Residue replacements in a minibinder against glycerate kinase

The most distinctive feature of this site is a phenylalanine in one of the target's strands: the starting binder pairs with its backbone and also lays two aromatic side chains against it. The target is glycerate kinase from Campylobacter concisus, shown here as a sequence that may be a single domain.

Target sequence: KFIDTIVKNPLGTEILARYALKDDLAILEMSSASGLTLINPDERNPMKTSTFGFGQMIKDAISKGARKFIIGIGGSATNDAGIGMLSALGFKFYDKNGSLLEGKGEDLAQICEFSDEEALKELKECEFLVACDVDNPLYGQKGAAYVYAPQKGANGRMVKQLDDGLKHFAGLVK

Starting binder, 79 residues: RPSKRALVRVRLPGFSKKNIYSFAAAFSGFPSLLDLEMPDRVTLTTKDGDEVDVFVDDDNEVIVRLDGEEFLLDSLRPR

The predicted pose of the binder on its target:
């Protein structure tokens, strides 16, 4: 069956997003909450956009019993490496001064610490199957920012800043 | 599409810094950096015992097979 839920678009405006749910299986499309077509061309700025609304979709599905996910990703307006999604799921990210980061593309370079105190515990029970159509490295000349951020509204200075943020994020994974 | 689509299986067994960032990165479409599994075909089992197969076909479409029917993931329409 289809479920409708209120989530934030990439810039924080409330919209209705739809996903499929059967038993404990949810089928989600990231562009339903974080898609480029959800915002006007002149408002597109991957420095300011977030996957927060997609995280709200996952949270809603979990609240309705979902524990297995099939997810399509494509056509997003964001370059936040999913930190907005994680923020909606209860994680908090802080800069070096202890200030809470909102979870936008421009925040990536500033992350120093995180808190899982309010993170949704059910996430540990979940399995996610993500269908990707991207084979680029995370950062660098052929990375996500240089290759995709311009078509999401970034200028050259933004692209470099976003790429630096992705590189910082990759270092945290190590 | 210039490359074959990939299926990435992701779990979040603990909330370590590395697990959190690996989880988030998989949803950003760069699985090769994160040493994640990228199978051609995955079978999921629902709570009630239904088997769901997910695979990439020869035409580079992602197919979901459930209850003997096949659907395109992108549209959820019959194959």
């Amino acid at each position: 069956k289809f479920i409708d839920t209120i989530v934030k678009n990439p810039l924080g405006t409330e919209i209705l997003a739809r996903y499929a749910l059967k038993d404990d299986l949810a089928i989600l499309e990231m562009s339903s909450a974080s898609g480029l077509t959800l915002i006007n061309p002149d408002e597109r700025n991957p420095m300011k956009t977030s996957t927060f609304g997609f995280g709200q979709m996952i949270k809603d599905a979990i609240s309705k019993g979902a524990r297995k996910f099939i997810i399509g990703i494509g056509g997003s307006a964001t370059n936040d490496a999913g930190i907005g999604m994680l923020s909606a799921l209860g994680f908090k990210f802080y800069d070096k001064n202890g200030s809470l980061l909102e979870g936008k593309g421009e925040d990536l370079a500033q992350i120093c610490e995180f808190s899982d105190e309010e993170a949704l515990k059910e996430l540990k029970e979940c399995e996610f199957l993500v269908a990707c159509d991207v084979d680029n490295p995370l950062y660098g000349q052929k990375g996500a920012a240089y290759v995709y951020a311009p078509q999401k509204g970034a200028n050259g200075r933004m692209v470099k800043q976003l790429d630096d943020g992705l590189k910082h994020f990759a270092g945290l994974v190590k | 599409r210039p490359s074959k689509r990939a299926l990435v299986r992701v779990r979040l067994p603990g909330f370590s810094k590395k697990n959190i960032y690996s989880f988030a990165a998989a949803f950003s479409g760069f699985p090769s950096l994160l040493d994640l599994e990228m199978p051609d075909r995955v079978t999921l089992t629902t709570k009630d015992g239904d088997e769901v197969d997910v695979f990439v076909d020869d035409d580079n479409e992602v197919i979901v097979r459930l209850d003997g029917e096949e659907f395109l993931l992108d549209s959820l329409r019959p194959r």

That phenylalanine is F128. Around it lie greasy residues such as F54, M85 and V130, while charged residues, among them K22, D23 and E127, line other parts of the site. The structures are modelled, and every change in binding below is a computational model's forecast, not an observation. In each trial the replaced residues are the binder's and the residues they touch are the target's. The baseline is the best design so far, at first the starting binder.

1. The first trial combines S28A, V62L and L66Y. S28, in the first helix, only grazes I73, A81 and G82; V62 and L66, both in the fourth strand, pack against A131 and K22. The trio is a poorer predicted binder, so the baseline stays. A28 now rests on A81, while L62 and Y66 keep their partners. The visible loss is next door, where the binder's D67 gives up its salt bridge with K22; that lost charge pairing may contribute.

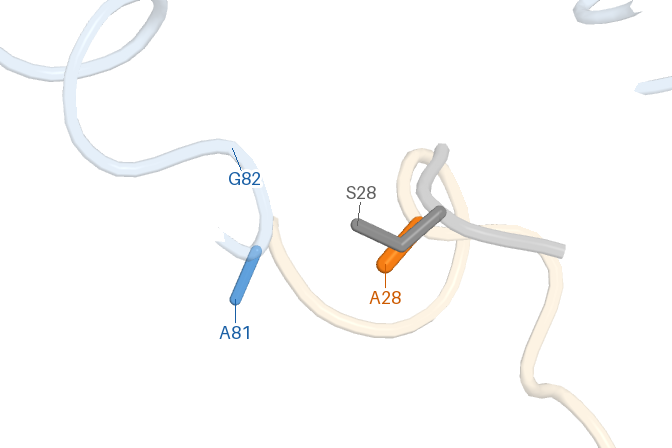
Close-up of S28A near target residues A81 and G82, with the old side chain gray, the new one orange and the target's residues blue. The close-ups each come from a single predicted structure, whose polar contacts are dashed; the text follows the consensus of the predictions, so the two can differ.

2. The next trial makes F15L, F27Y and L76Q. F15, in the loop before the first helix, covers F91, D116, A119, L123 and K124. F27, in that helix, fills a pocket of M30, F54, I71, M85, F128 and V130, and L76, near the tail, sits on I27. Predicted affinity falls, and the baseline stands. L15 holds only D116, Y27 loses F128 and V130, and Q76 loses I27. Less greasy contact at all three positions is a plausible cause, though their shares cannot be separated.

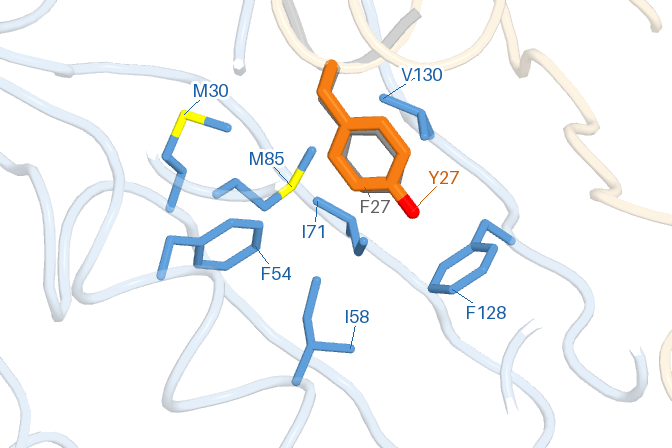
Close-up of F27Y among target residues M30, F54, I58, I71, M85, F128 and V130.

3. Here the replacements are F30H, L33E, V42A and L44M. F30 and L33, in the loop after the first helix, both lean on L138; V42 and L44, in the second strand, touch L129 and I70. The combination comes out ahead in the prediction, and all four replacements enter the baseline. The side chain of H30 hydrogen-bonds to the backbone of N136 and P137, and E33 forms a salt bridge with K174. A42 keeps L129, while M44 spreads over K68, I70, E127 and L129. The match of E33's negative charge to K174 probably helps, but the trial does not isolate it.

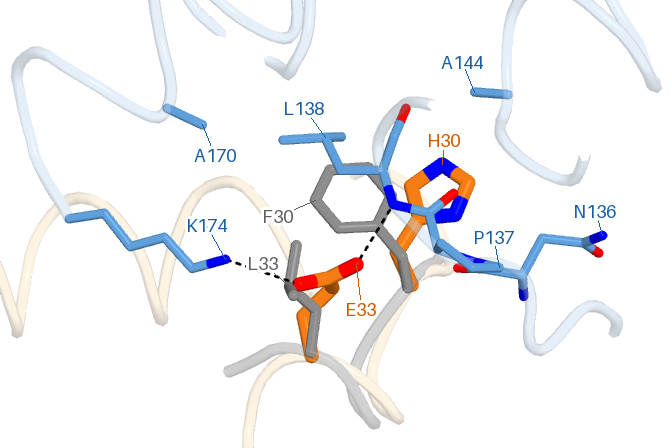
Close-up of F30H and L33E beside target residues N136, P137, L138, A144, A170 and K174.

4. L7Q, K17R, F23W and A42V follow. L7, in the first strand, packs against L129 and A131; K17, in the helix, against F114 and V173; F23, also helical, against M85, L86 and F128; and A42 against L129. This version is predicted to diminish binding greatly, and the baseline is kept. Q7 loses its greasy contacts, and its backbone now pairs with C132 in place of A6's, as the strand pairing shifts. R9 drops its salt bridge with E127, W23 leaves M85 and L86, R17 lets go of V173, and V42 keeps L129. A polar Q7 facing greasy residues may favor the shift.

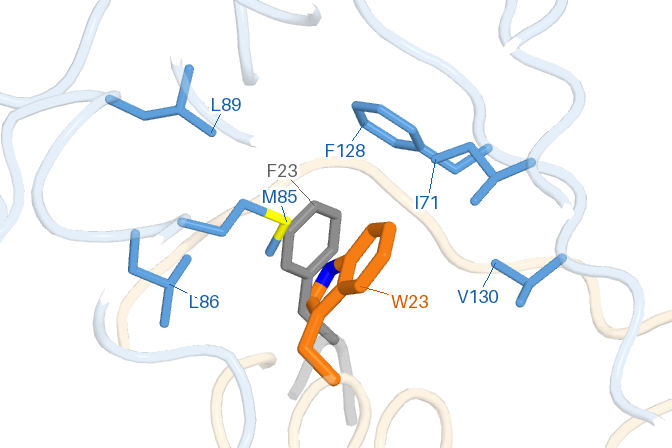
Close-up of F23W near target residues I71, M85, L86, L89, F128 and V130.

5. This trial carries V10I, S32D and K47S. V10, in the first strand, pairs through its backbone with F128; S32, in a loop, brushes N136 and P137; K47, in another loop, hydrogen-bonds to D24 through its backbone and packs on it. Predicted affinity is essentially unchanged, and the baseline is not updated. I10 keeps the pairing and adds side-chain contact with F128, D32 still makes only passing contact, and S47 retains both interactions with D24. With so much preserved, a flat result is unsurprising.

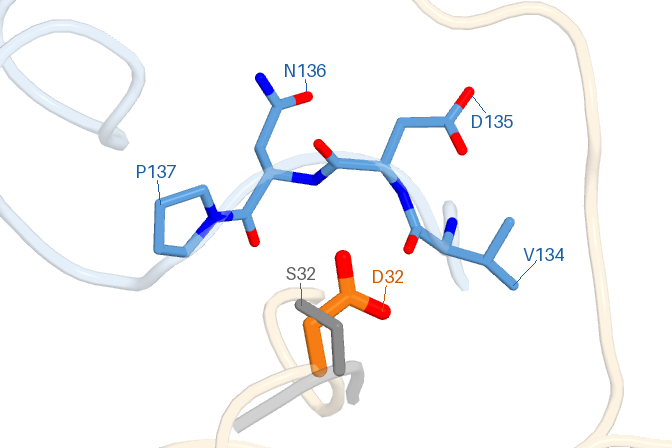
Close-up of S32D near target residues V134, D135, N136 and P137.

6. K4M, A6M and H30S are tried together. K4, near the start of the chain, grazes C132; A6, in the first strand, pairs with C132 through its backbone; H30 bonds to the backbone of N136 and P137 and packs around L138 and A144. The prediction hardly moves, and the baseline remains. M6 keeps its pairing and reaches V134 and D135, and M4 still touches only lightly. S30 bonds to the backbone of N136 and L138 but lacks the packing of H30. The extra contact from M6 may offset that loss.

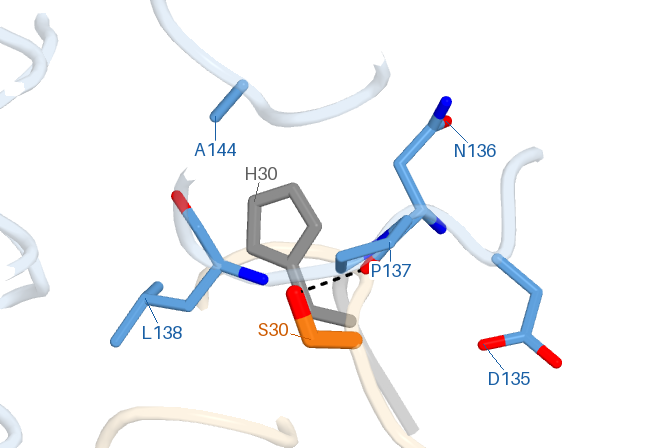
Close-up of H30S near target residues D135, N136, P137, L138 and A144.

7. Now S32N, L66D and L73W are introduced. S32 brushes N136 and P137, L66 packs on K22, and L73, in a loop near the tail, covers I70 and G72. The design comes out behind in the prediction, leaving the baseline as it is. D66 gains a salt bridge with K22, and N32 still touches only weakly. W73 moves onto E29, I71, G72 and A131 but leaves I70, which V64 also loses. The bulk of tryptophan may disturb packing there.

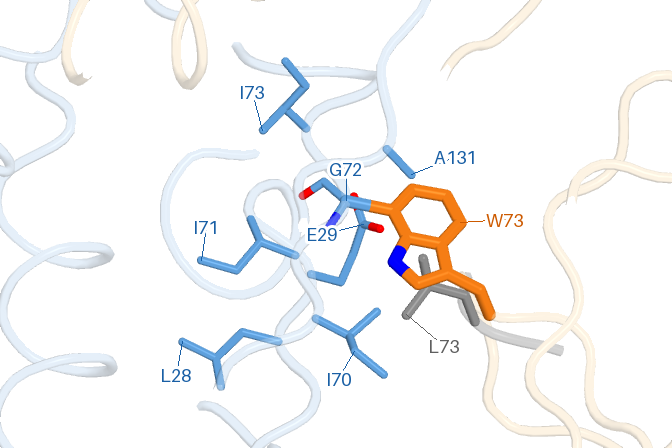
Close-up of L73W near target residues L28, E29, I70, I71, G72, I73 and A131.

8. R9K, L12F and F27W come next. R9, in the first strand, packs on E127 and forms a salt bridge with it; L12, in the following loop, touches F91 and L123; F27 holds F54, I71, M85, F128 and V130. The result is a poorer predicted binder, and the baseline stays put. K9 rests on L129 without the salt bridge. F12 adds L86 and F128, while W27 gains M30, I58 and I73 but loses F128 and V130. The missing charge pair at E127 is one likely cost.

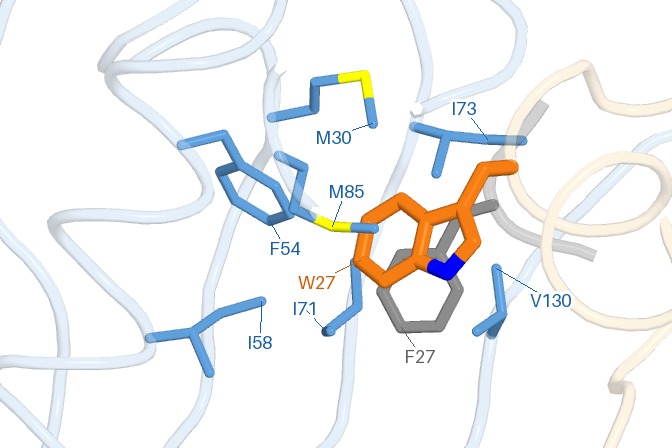
Close-up of F27W among target residues M30, F54, I58, I71, I73, M85 and V130.

9. This time the replacements are L7A, R11S, L12F and D48L. L7 packs on L129 and A131; R11, in the loop after the first strand, forms a salt bridge with E127; L12 touches F91 and L123; D48, in a loop, lies against the like-charged D23. Predicted affinity drops, and the baseline holds. A7 only grazes V130, S11 only C126, and F12 keeps its partners. L48 gains a backbone hydrogen bond to D23. Small A7 and uncharged S11 probably give up more than is gained.

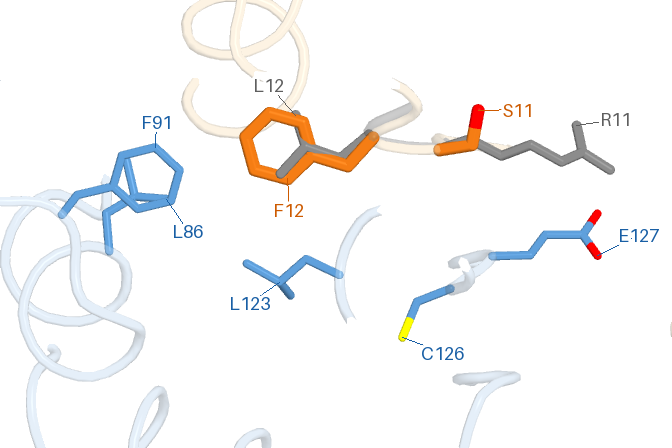
Close-up of L12F and R11S near target residues L86, F91, L123, C126 and E127.

10. The set here is L7G, R11I and F15L. L7 again covers L129 and A131, R11 bridges to E127, and F15 spans F91, D116, A119, L123 and K124. The trio is predicted to weaken binding by a wide margin, so the baseline does not change. The strand pairing shifts: the backbones of G7 and R9 take over C132 and V130 from A6 and V8. I11 moves to L129, and L15 touches L86, F91 and L123. Glycine has no side chain to anchor against L129 and A131, which may permit the shift.

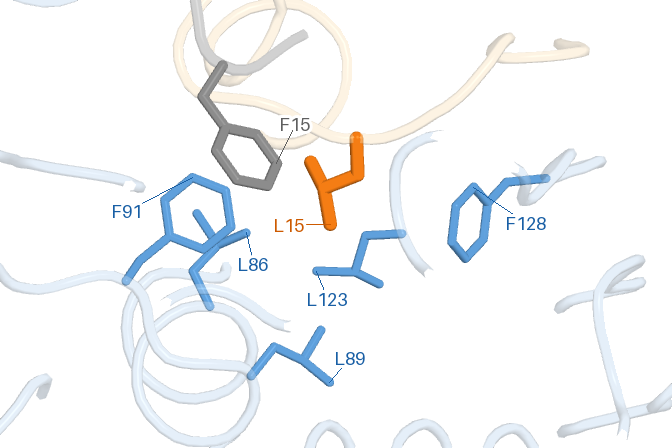
Close-up of F15L, with the old binder laid onto the new pose, near target residues L86, L89, F91, L123 and F128.

11. F15L returns, joined by F23W, S32M and L76Y. F15 and F23 have the partners already described, S32 brushes N136 and P137, and L76 packs on F2, Y19 and I27. The foursome is predicted to diminish binding, and the baseline carries on. L15 loses A119, L123 and K124. W23 keeps its partners and adds L89, M32 packs on V134, D135 and N136, and the side chain of Y76 bonds to the backbone of I27 and E29. The smaller L15 may cost something, but the contacts do not fully explain the result.

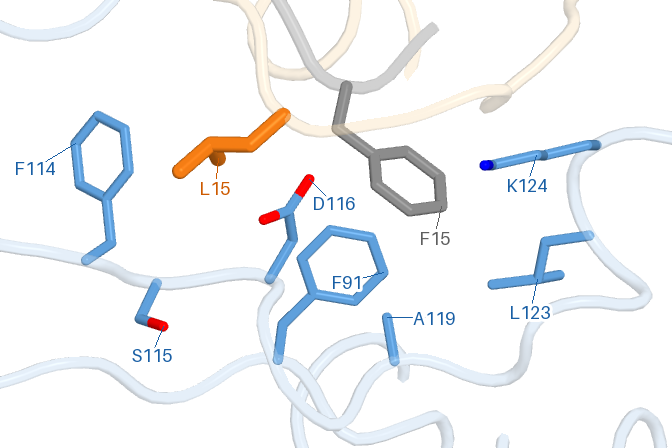
Close-up of F15L near target residues F91, F114, S115, D116, A119, L123 and K124.

12. A6S, A24V, M44L and D48N are combined. A6 pairs with C132 through its backbone; A24, in the helix, touches F169; M44 spans K68, I70, E127 and L129; D48 lies against D23. Predicted affinity stays level, and none of the four is adopted. S6 keeps the pairing, V24 adds A81, and L44 retains only I70. N48 hydrogen-bonds with D23, removing a like-charge contact, which may balance the packing lost at position 44.

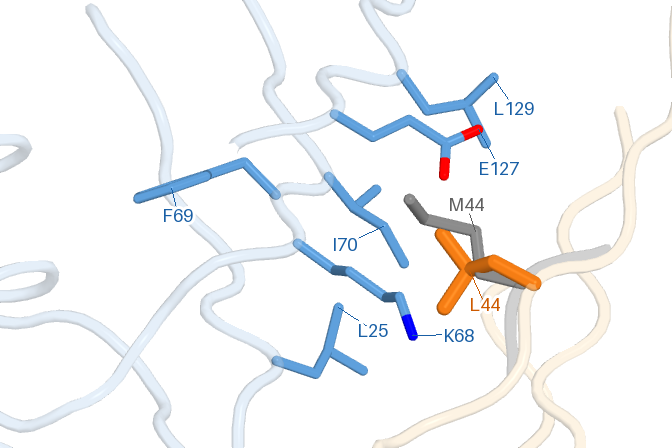
Close-up of M44L near target residues L25, K68, F69, I70, E127 and L129.

13. A25M, F27L and S32A are next. A25, in the helix, has no steady contact with the target; F27 fills the pocket of F54, I71, M85, F128 and V130; S32 brushes N136 and P137. This design is a better predicted binder, and all three replacements join the baseline. M25 reaches L138 and F169, L27 keeps all five of its partners, and A32 still only grazes N136. The longer, greasy side chain of M25 plausibly adds useful packing.

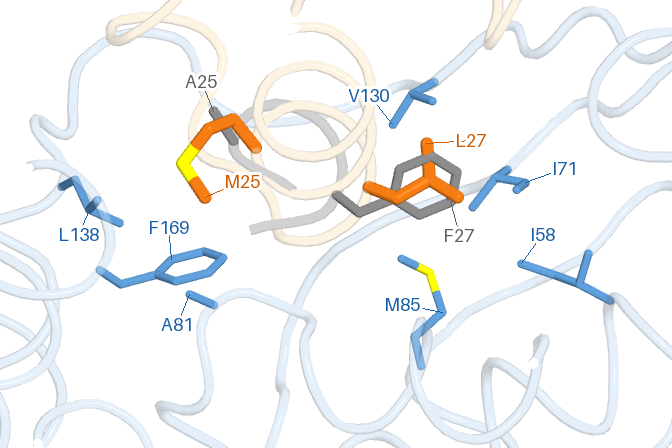
Close-up of F27L and A25M near target residues I58, I71, A81, M85, V130, L138 and F169.

14. On that updated baseline come A6V, Y21W and K47R. A6 pairs with C132; Y21, in the helix, packs on L138, F169, A170 and V173; K47 hydrogen-bonds to D23 and D24 through its backbone. Predicted affinity rises, and the three replacements are carried forward. V6 keeps the pairing, W21 adds K174 to its partners, and R47 keeps its backbone bonds while forming a salt bridge with D23. That new charge pairing is a likely contributor, as is the broader W21.

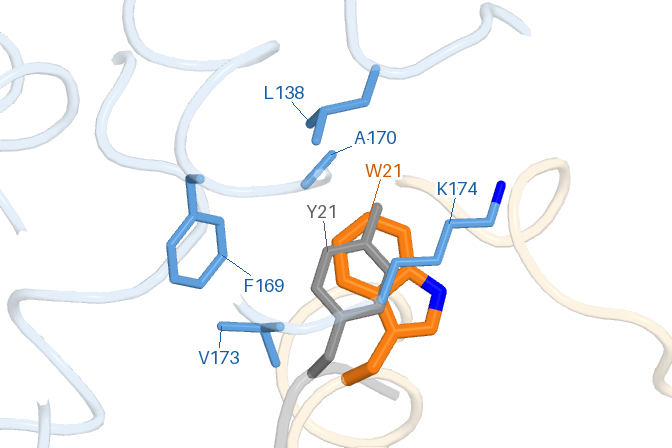
Close-up of Y21W near target residues L138, F169, A170, V173 and K174.

15. L7I, V8I and F15H are tested. L7 now packs on A131 alone, V8 pairs with V130 through its backbone, and F15 spans F91, D116, A119, L123 and K124. The variant comes out behind in the prediction, and the baseline is retained. I7 regains L129, and I8 keeps its pairing and packs on V130, yet H15 touches only D116. Histidine's more polar ring probably suits the greasy F91 and L123 less well.

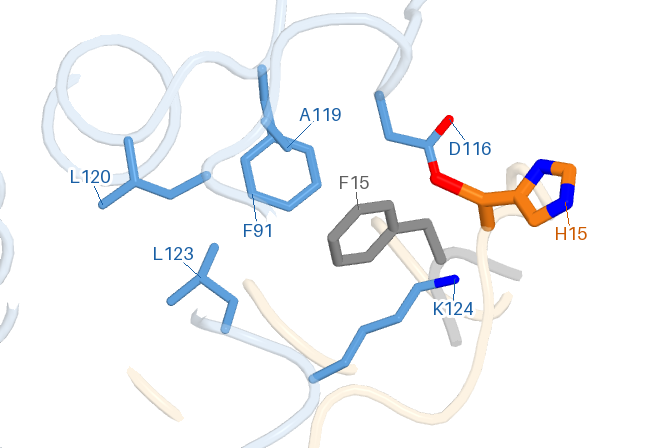
Close-up of F15H near target residues F91, D116, A119, L120, L123 and K124.

16. F23I, L27R, D50Y and L76Y are made together. F23 packs on M85, L86, L89 and F128; L27 on F54, I71, M85, F128 and V130; D50, in the third strand, bridges to K22; L76 covers F2 and I27. The outcome is a far poorer predicted binder, and the baseline stands. I23 keeps only L86. R27 abandons all five pocket partners for M30, A81, G82, S76 and T78. Y50 packs on K22 without a salt bridge, while Y76 adds A20. A charged arginine is a poor match for a greasy pocket, which probably accounts for much of the fall.

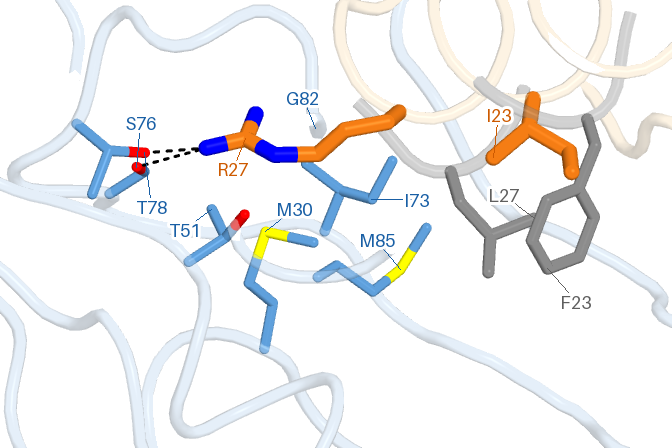
Close-up of L27R and F23I near target residues M30, T51, I73, S76, T78, G82 and M85.

The overall best is therefore the baseline set in trial 14, predicted to bind far better than the starting design. It carries A6V, Y21W, A25M, F27L, F30H, S32A, L33E, V42A, L44M and K47R.

Final binder: RPSKRVLVRVRLPGFSKKNIWSFAMALSGHPAELDLEMPDRATMTTRDGDEVDVFVDDDNEVIVRLDGEEFLLDSLRPR

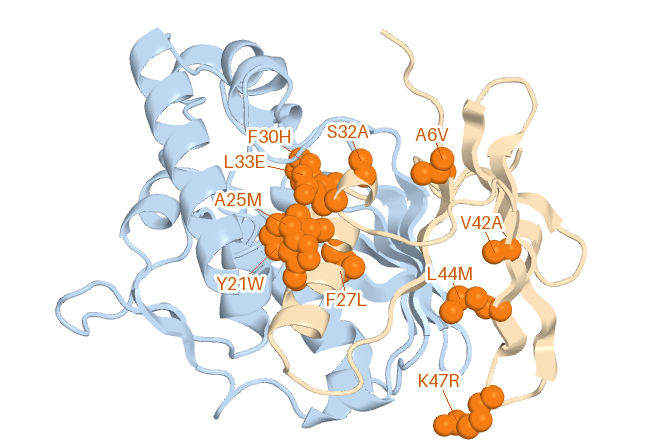
The whole final complex, with the target pale blue, the binder pale orange and the side chains that differ from the start shown as orange spheres.

What this target wants, as far as the predictions show, is a greasy helix flanked by well-placed charges. In the first helix, position 27 needs a compact, greasy side chain for the pocket around F54, M85 and F128. Leucine appears in a favored set, whereas sets with tyrosine, tryptophan or arginine all fare worse. Position 23 is best left as phenylalanine, since sets with tryptophan or isoleucine there lose ground. Methionine at 25 and tryptophan at 21 extend the greasy surface toward L138 and F169. Just before the helix, F15 looks important: leucine in three trials and histidine in one all accompany a predicted loss.

In the first strand, position 7 favors leucine. Glutamine, alanine, glycine and isoleucine all appear in losing sets, and the pairing shifts with glutamine and glycine. Position 6 is more tolerant, because its backbone does the pairing. Keeping R9 and R11 opposite E127 is also favored.

Elsewhere, the predictions favor matching charge to charge: E33 with K174, R47 with D23, and D50 and D67 with K22. Position 47 is not strict, since serine there leaves the prediction level, and position 30 accepts histidine or serine. Near the tail, leucine at 73 and 76 is the safer choice. What to avoid is polar or charged groups in the greasy pocket, oversized rings where leucine already fits, and the loss of existing salt bridges. Because replacements were always made in groups, these remain leanings for single positions, not proofs.